# A minibinder against a bacterial DUF1203 protein

The covered surface of this bacterial DUF1203 domain-containing protein combines a nonpolar patch, flanked by glutamates, with a region of strands and arginine-bearing loops. A 91-residue minibinder meets it with its fourth and fifth helices and its C-terminal tail.

Target: MSFRILGLAPDQFQPLFSLSDAELEKIGARRLFADEPGMPCRVSMAHAELGEELLLLNFEHQPANTPYRATHAIYVRKLAKHAFTTVDSVPEILATRLLAVRAYNAEHMMIDAEIVEGILVTELFERFFADPQTSYLHVHNARRGCYAGRVERYDGDGSKGKYTN

Starting binder: RSPPERAFELIVSSPEAALEALRRYGGGDIDRFADWYEEAARSDPEMLAQAQLARRGVARIRRQDPGISDEQAMAKYGRIRRIRHLYGDRI

This is the structural model for those sequences.
């Protein structure tokens, strides 16, 4: 089986970059400029370059009306113009983290979860997707819990709908 | 420091140091390195976990790039583990 990994759609974040720092603070967001390596974007699924503008914001990565409805912090680069996508490959920002992977069914209930070193994460994707009840996966940083990406089975159709989750 | 602790330090220091570990402990053969690493670490649970991770991580790298050389695979493994070690807790 094949899988694809999806970043978030940038359209939902782009208007936020036009807000003042005071307006951002009112919605719990922060403007930052990367001053160290290792600041990962959830749209491009790449680390920001030094000096690059980002937002740190609270994002509802699981908006479904279930007990698993959840939000957490994410970074988004101002320059990230396209949602990341890849097939059967894991971006470096995931491979270099300790990850929590959460499996959801079609009703958005969490049916399984596991912690794994990111370098080994494809083994876990294959295991979870062997269960026919698995609809999609969410990847989080294991320690801080921050949302890191969405994973779906890939069936060879390169066209995509909306990438909001 | 024990030999498996030294191997871990080399792996996470730089790509060049990771290649030194491959040469010193595996004779340039990554499967011999992995065998040595697990055996050397057998009585140290933390180092045994690192040794088992090295074997499985290299196997994943080879699966995704079947033509990769042992030196290239070790350097790629070292890069991933160095970033994990230095920056892996960032959100």
């Amino acid at each position: 089986m094949s899988f694809r990994i999806l970043g978030l759609a940038p359209d939902q974040f782009q208007p936020l970059f036009s807000l003042s720092d005071a307006e951002l603070e009112k919605i719990g967001a922060r403007r930052l400029f990367a001053d160290e390596p290792g600041m990962p974007c959830r749209v491009s699924m790449a680390h920001a370059e030094l000096g690059e503008e980002l937002l740190l914001l609270n994002f509802e990565h699981q908006p479904a009306n279930t007990p698993y409805r959840a939000t957490h912090a994410i970074y988004v680069r101002k320059l990230a113009k396209h949602a990341f996508t890849t097939v059967d490959s894991v971006p470096e920002i995931l491979a270099t983290r300790l990850l929590a992977v959460r499996a959801y069914n079609a009703e958005h209930m969490m049916i399984d979860a596991e912690i794994v070193e990111g370098i080994l994460v494809t083994e876990l994707f294959e295991r979870f997707f062997a269960d026919p009840q698995t609809s999609y996966l969410h990847v989080h940083n294991a320690r801080r819990g921050c949302y890191a990406g969405r994973v779906e089975r890939y069936d060879g159709d390169g066209s995509k709908g909306k990438y909001t989750n | 420091r024990s030999p498996p602790e030294r191997a871990f330090e080399l792996i996470v220091s730089s790509p060049e140091a990771a290649l030194e570990a491959l040469r010193r402990y595996g004779g340039g053969d990554i499967d011999r390195f992995a065998d040595w690493y697990e055996e050397a670490a057998r009585s140290d649970p933390e180092m045994l976990a690192q040794a088992q991770l090295a074997r499985r991580g290299v196997a994943r790298i080879r699966r995704q790039d079947p033509g990769i050389s042992d030196e290239q695979a070790m350097a790629k493994y070292g890069r991933i583990r160095r970033i994990r070690h230095l920056y892996g807790d960032r959100i």

All structures here are models, so every effect on binding is a prediction rather than a measurement. Each trial alters the template, the best design so far, and substitutions always refer to the binder.

## Helix 5 and the tail

Trial 1 makes I80Q+R84A in helix 5. I80 rests on target T96 and I119, while R84 lies along target T96, R97 and L98 and pairs with E117. Computed binding goes down sharply. No reliable pose emerges, perhaps because a nonpolar contact and a salt bridge are removed together.

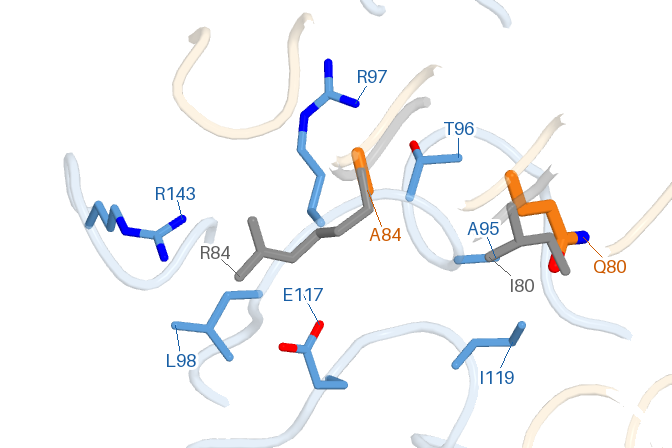
Positions of I80Q and R84A near target T96, L98, E117 and I119, with old side chains gray, new ones orange and target residues blue. The close-ups each come from a single predicted structure, whose polar contacts are dashed; only those that persist from model to model count as bonds in the text.

Trial 2 combines I83L+L86E+I91Q. I83 contacts target E92 and T96, L86 has no steady partner, and the terminal I91 sits among target L56, A73, Y75, R144 and C146. The variant comes out ahead in the prediction, and all three substitutions enter the template. L83 keeps target T96, and E86 grazes P37. Q91 retains target Y75 and C146 and hydrogen-bonds to the A73 backbone, while binder Y87 shifts toward target H47 and T96. Glutamine's amide may suit a site offering backbone partners, though its contribution is not isolated.

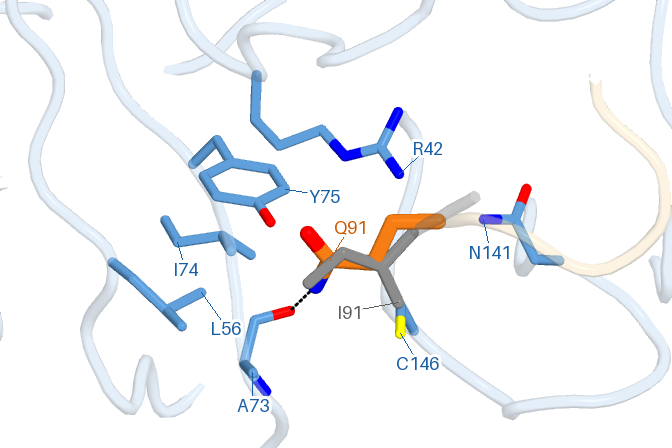
I91Q beside target L56, A73, Y75 and C146.

Trial 3 tests R56S+D89E+R90K. R56 of helix 4 touches target L120 and pairs with E123. In the tail, D89 lies against target R143 and R90 pairs with E36. The modelled interface deteriorates markedly. E89 forms a salt bridge to target R143, but S56 and K90 lose theirs, which probably costs more.

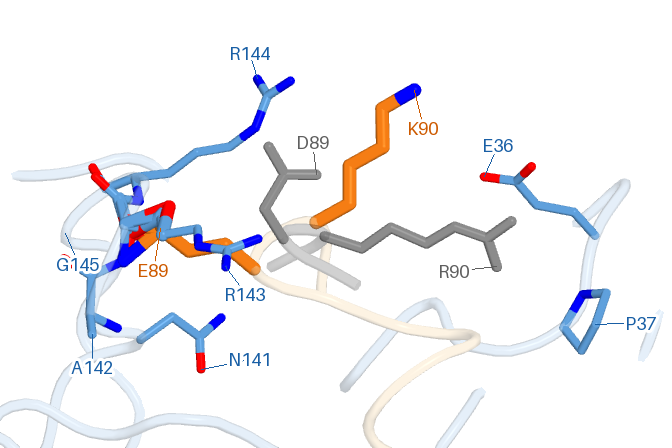
R90K and D89E near target E36, N141, R143 and R144.

In trial 4, R84H+D89Y replaces the arginine paired with target E117 and the aspartate whose backbone bonds to target R144. The variant badly underperforms in silico. H84 keeps target T96 and R97 but loses L98 and E117, and Y89 finds no steady partner. Histidine, shorter and mostly neutral, is probably a poor stand-in for arginine.

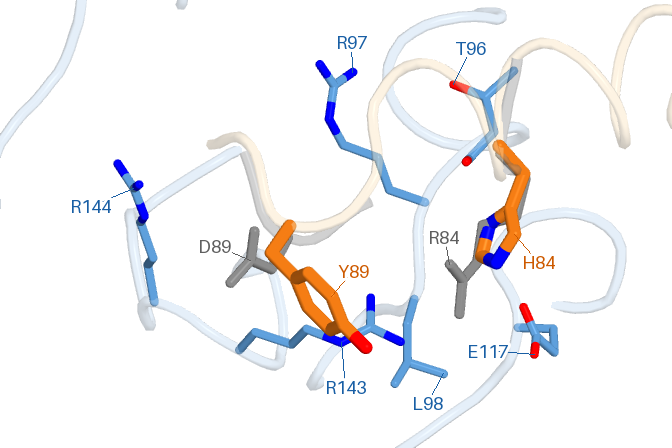
R84H and D89Y with target T96, L98, E117 and R143.

## Helix 4 and neighboring contacts

Trial 5 introduces L53I+L83G+D89E. L53 of helix 4 contacts target E117 and L120, L83 contacts T96, and D89 contacts R143. Computed binding stays about level, and the template is retained. I53 keeps only target E117, and the other two barely reach their partners. New contacts from binder R60 to target I119 may compensate, or these positions may tolerate some loss of packing.

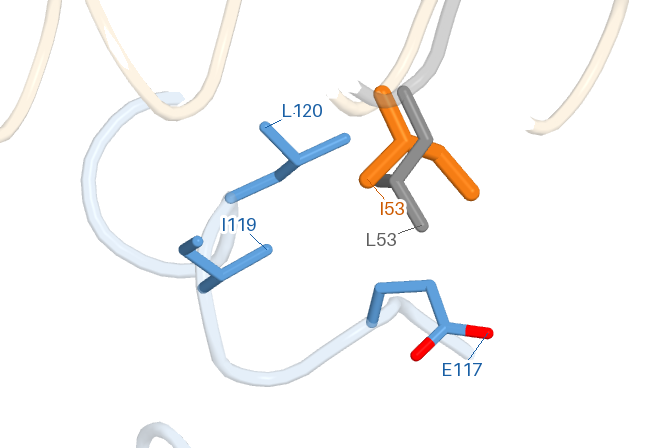
L53I beside target E117, I119 and L120.

Trial 6, L53F+D89E, revisits the leucine on target E117 and L120 and the aspartate on R143. This pair falls far behind in the prediction. F53 adds target I119, but binder R81 loses its salt bridge to target E117, and binder Q91 loses target P40 and Y75. Since D89E was tolerated in trial 5, the likelier cause is a bulky ring shifting the pose.

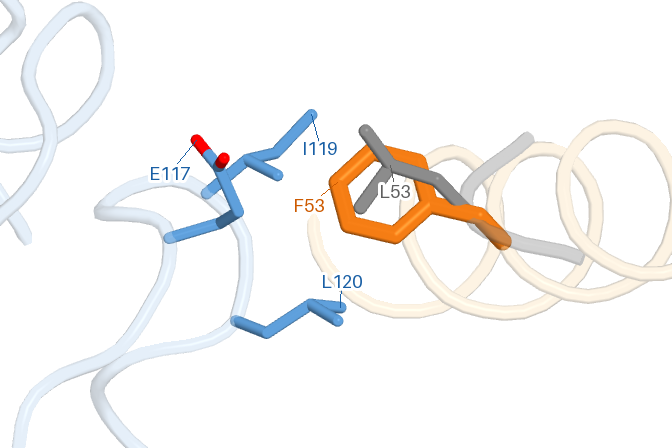
L53F against target E117, I119 and L120.

## The flanks of the nonpolar patch

Trial 7 makes R79E+Y87K in helix 5. R79 pairs with target E92, and Y87 lies across target G38, H47, T96 and R97. The combination is computed to be strongly unfavorable. Neither new residue holds a steady contact. Glutamate may be repelled by target E92, and lysine lacks the ring's broad face.

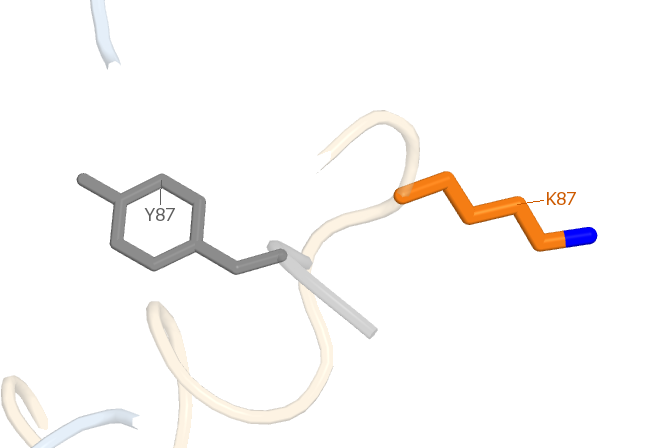
Y87K, with the old binder laid onto the new pose and no target residue near enough to draw.

Trial 8 tries L83F+Y87F+D89R, changing the leucine on target T96, the tyrosine beside it and the aspartate on target R143. Computed binding drops steeply. F83 takes over the tyrosine's four partners, F87 moves to target P37, and R89 only brushes target R143. Crowding between the rings and repulsion between the arginines are both plausible.

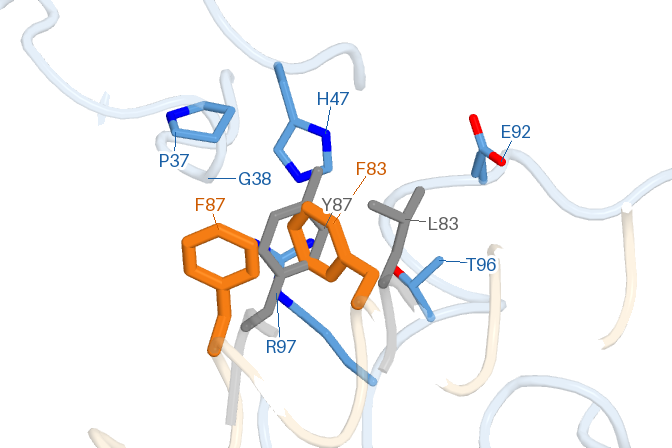
L83F and Y87F near target P37, G38, H47, T96 and R97.

Trial 9 is R60G+R79K+L83A. R60 of helix 4 hydrogen-bonds to target T122 and pairs with E123 and E126, R79 pairs with target E92, and L83 touches T96. The prediction is essentially unchanged, so the template stays. G60 has no steady contact, K79 grazes target E92, and A83 still reaches T96. Despite its many polar contacts, R60 seems to add little, perhaps because exposed salt bridges compete with water.

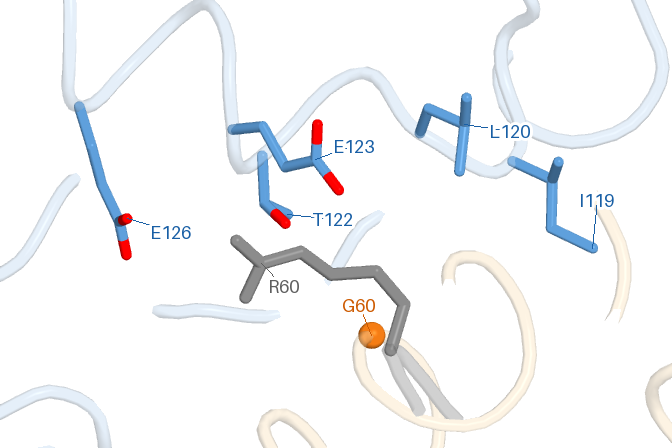
R60G near target L120, T122, E123 and E126.

Trial 10 applies R56S+Q91L to the arginine paired with target E123 and the glutamine bonded to the target A73 backbone. The variant underperforms in silico by a wide margin. S56 again keeps only target L120. L91 lies against target A73, Y75 and C146 but cannot make a side-chain hydrogen bond. Either loss could matter, and both R56S variants have fared poorly.

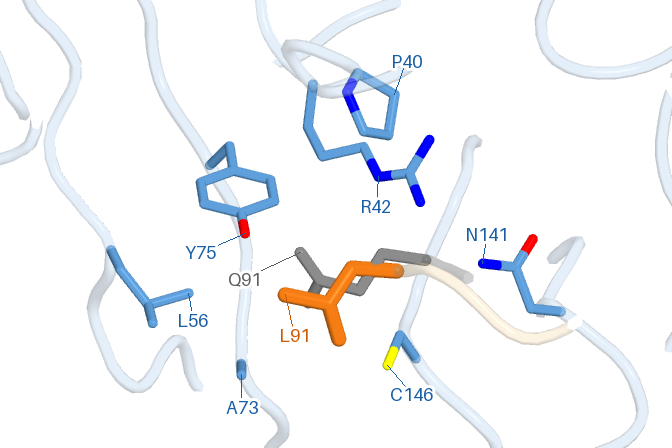
Q91L among target R42, A73, Y75 and C146.

Trial 11 brings Y77F+R79A+I80V to helix 5. Y77 touches target I119, R79 pairs with E92, and I80 covers target A95, T96 and I119. The modelled interface deteriorates severely. F77 and V80 keep the same partners, whereas A79 has none. The missing charge is a reasonable suspect, although valine may also fill its space less well.

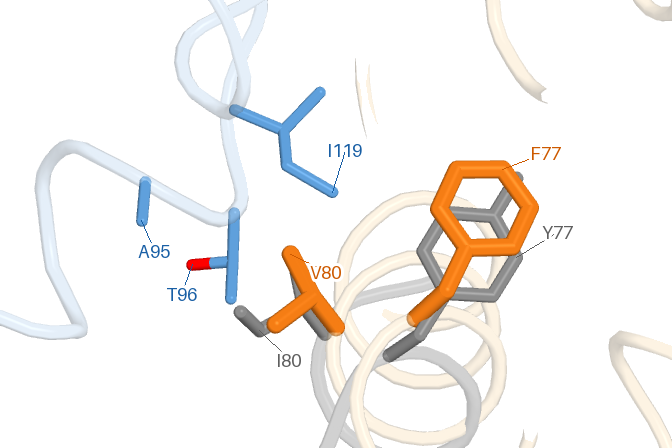
I80V and Y77F against target A95, T96 and I119.

In trial 12, R56N+Y87S replaces the partner of target E123 and the ring over target G38, H47, T96 and R97. The pair comes out far behind in the prediction. The complex has no dependable pose, so the cause is uncertain, but short polar side chains probably replace neither the charge nor the ring.

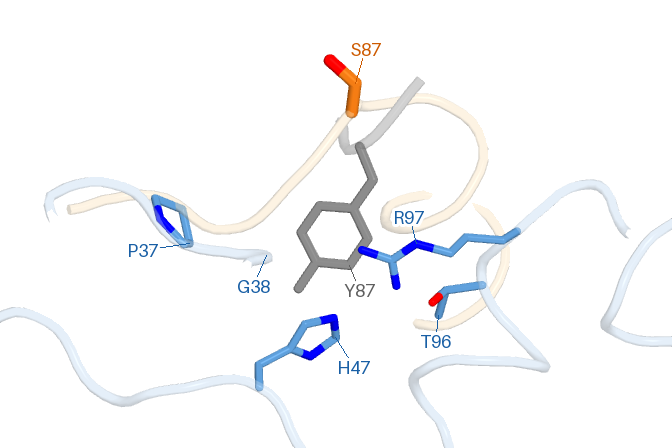
Y87S, with the variant laid onto the earlier design's pose, near target G38, H47, T96 and R97.

## Around target T122 and R97

Trial 13 makes A17G+R60L. A17 in helix 2 has no steady target contact, while R60 engages target T122, E123 and E126. Computed binding goes up substantially, and both substitutions join the template. L60 nestles against target L120, T122 and E123, and binder Q64 gains a hydrogen bond to the target V90 backbone. Leucine plausibly extends the nonpolar contact in a way neither arginine nor glycine can. G17 still has no steady contact, though an indirect effect remains possible.

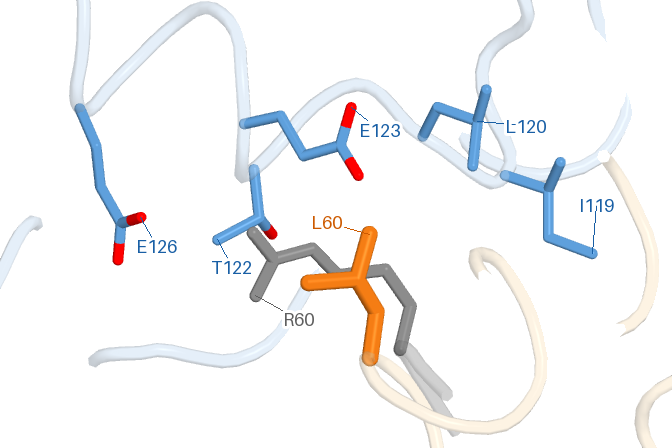
R60L beside target L120, T122, E123 and E126.

Trial 14 tests L60F+R79M, exchanging that leucine on target L120, T122 and E123 and the arginine paired with E92. The result is computed to be highly unfavorable. F60 lies instead on target V90, A95 and I119, binder I80 loses target A95, and M79 scarcely touches target E92. The ring may be too large for the leucine's site, and methionine cannot form the salt bridge.

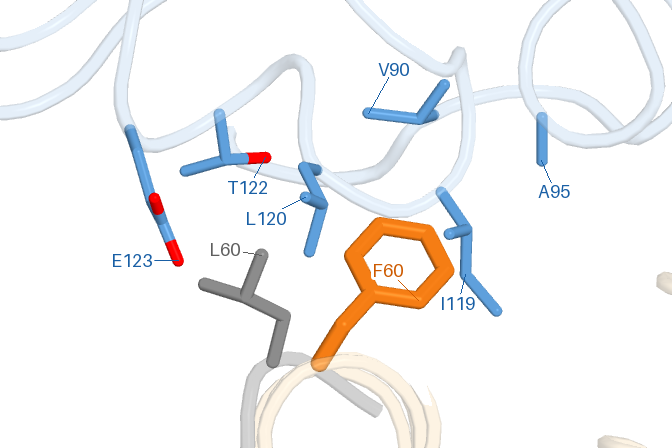
L60F with target V90, A95, I119, L120 and T122.

Trial 15 combines R81Y+Y87I+G88E. R81 now only skims target E117 and I119, Y87 covers target G38, H47 and R97, and G88 grazes R97. The variant trails the template by a long way in the prediction. Y81 has no steady partner, and I87 keeps only target R97. E88 gains a salt bridge to target R143 and a hydrogen bond to the L98 backbone, but binder R84 loses target R97 and L98. The new polar contacts apparently cannot repay the lost packing.

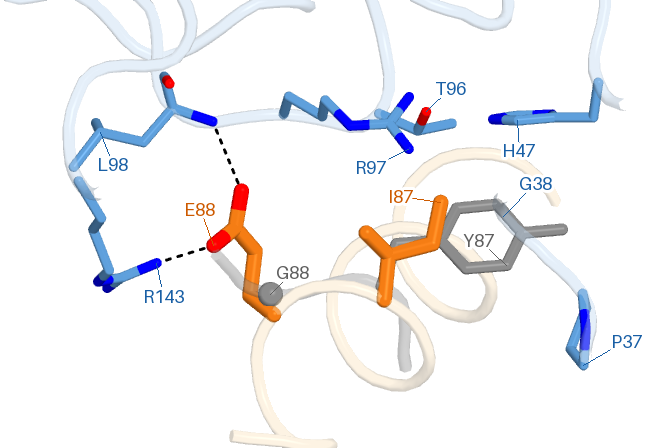
Y87I and G88E near target G38, H47, R97, L98 and R143.

## What this target wants from a binder

The best design comes from trial 13. It carries A17G+R60L+I83L+L86E+I91Q and far outperforms the starting binder in silico, with a confidently modelled interface.

Final binder: RSPPERAFELIVSSPEGALEALRRYGGGDIDRFADWYEEAARSDPEMLAQAQLARRGVALIRRQDPGISDEQAMAKYGRIRRLRHEYGDRQ

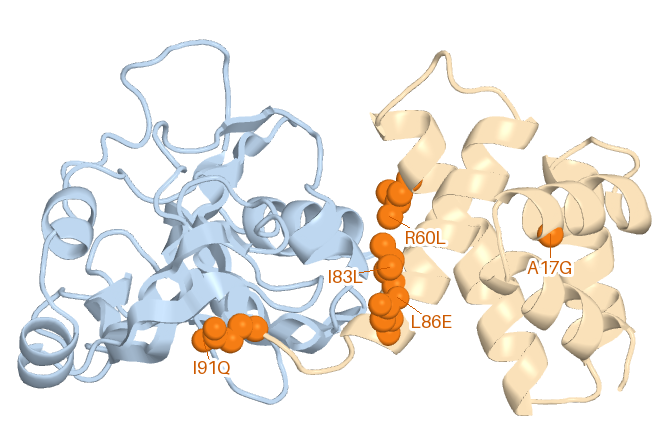
The whole final complex, with the target pale blue, the binder pale orange and side chains that differ from the start as orange spheres.

Because every trial changes several residues, preferences at single positions are inferences. The predictions favor medium-sized aliphatic side chains at binder positions 53, 60 and 80, covering target A95, T96, I119, L120 and T122, with Y77 alongside. Around that patch they favor positive charges: binder R56 for target E123, R79 (or possibly lysine) for target E92, and R84 for target E117.

Toward the tail, the models prefer binder Y87 over target G38, H47 and R97, an acidic residue at 89 beside target R143, and Q91 near the target A73 backbone. Binder position 83 appears to tolerate small residues.

The predictions argue against phenylalanine at binder positions 53, 60 or 83, against removing the charge at 56, 79 or 84, and against replacing Y87. Salt bridges need judging individually, since the best design gives up those of R60 for a close-fitting leucine.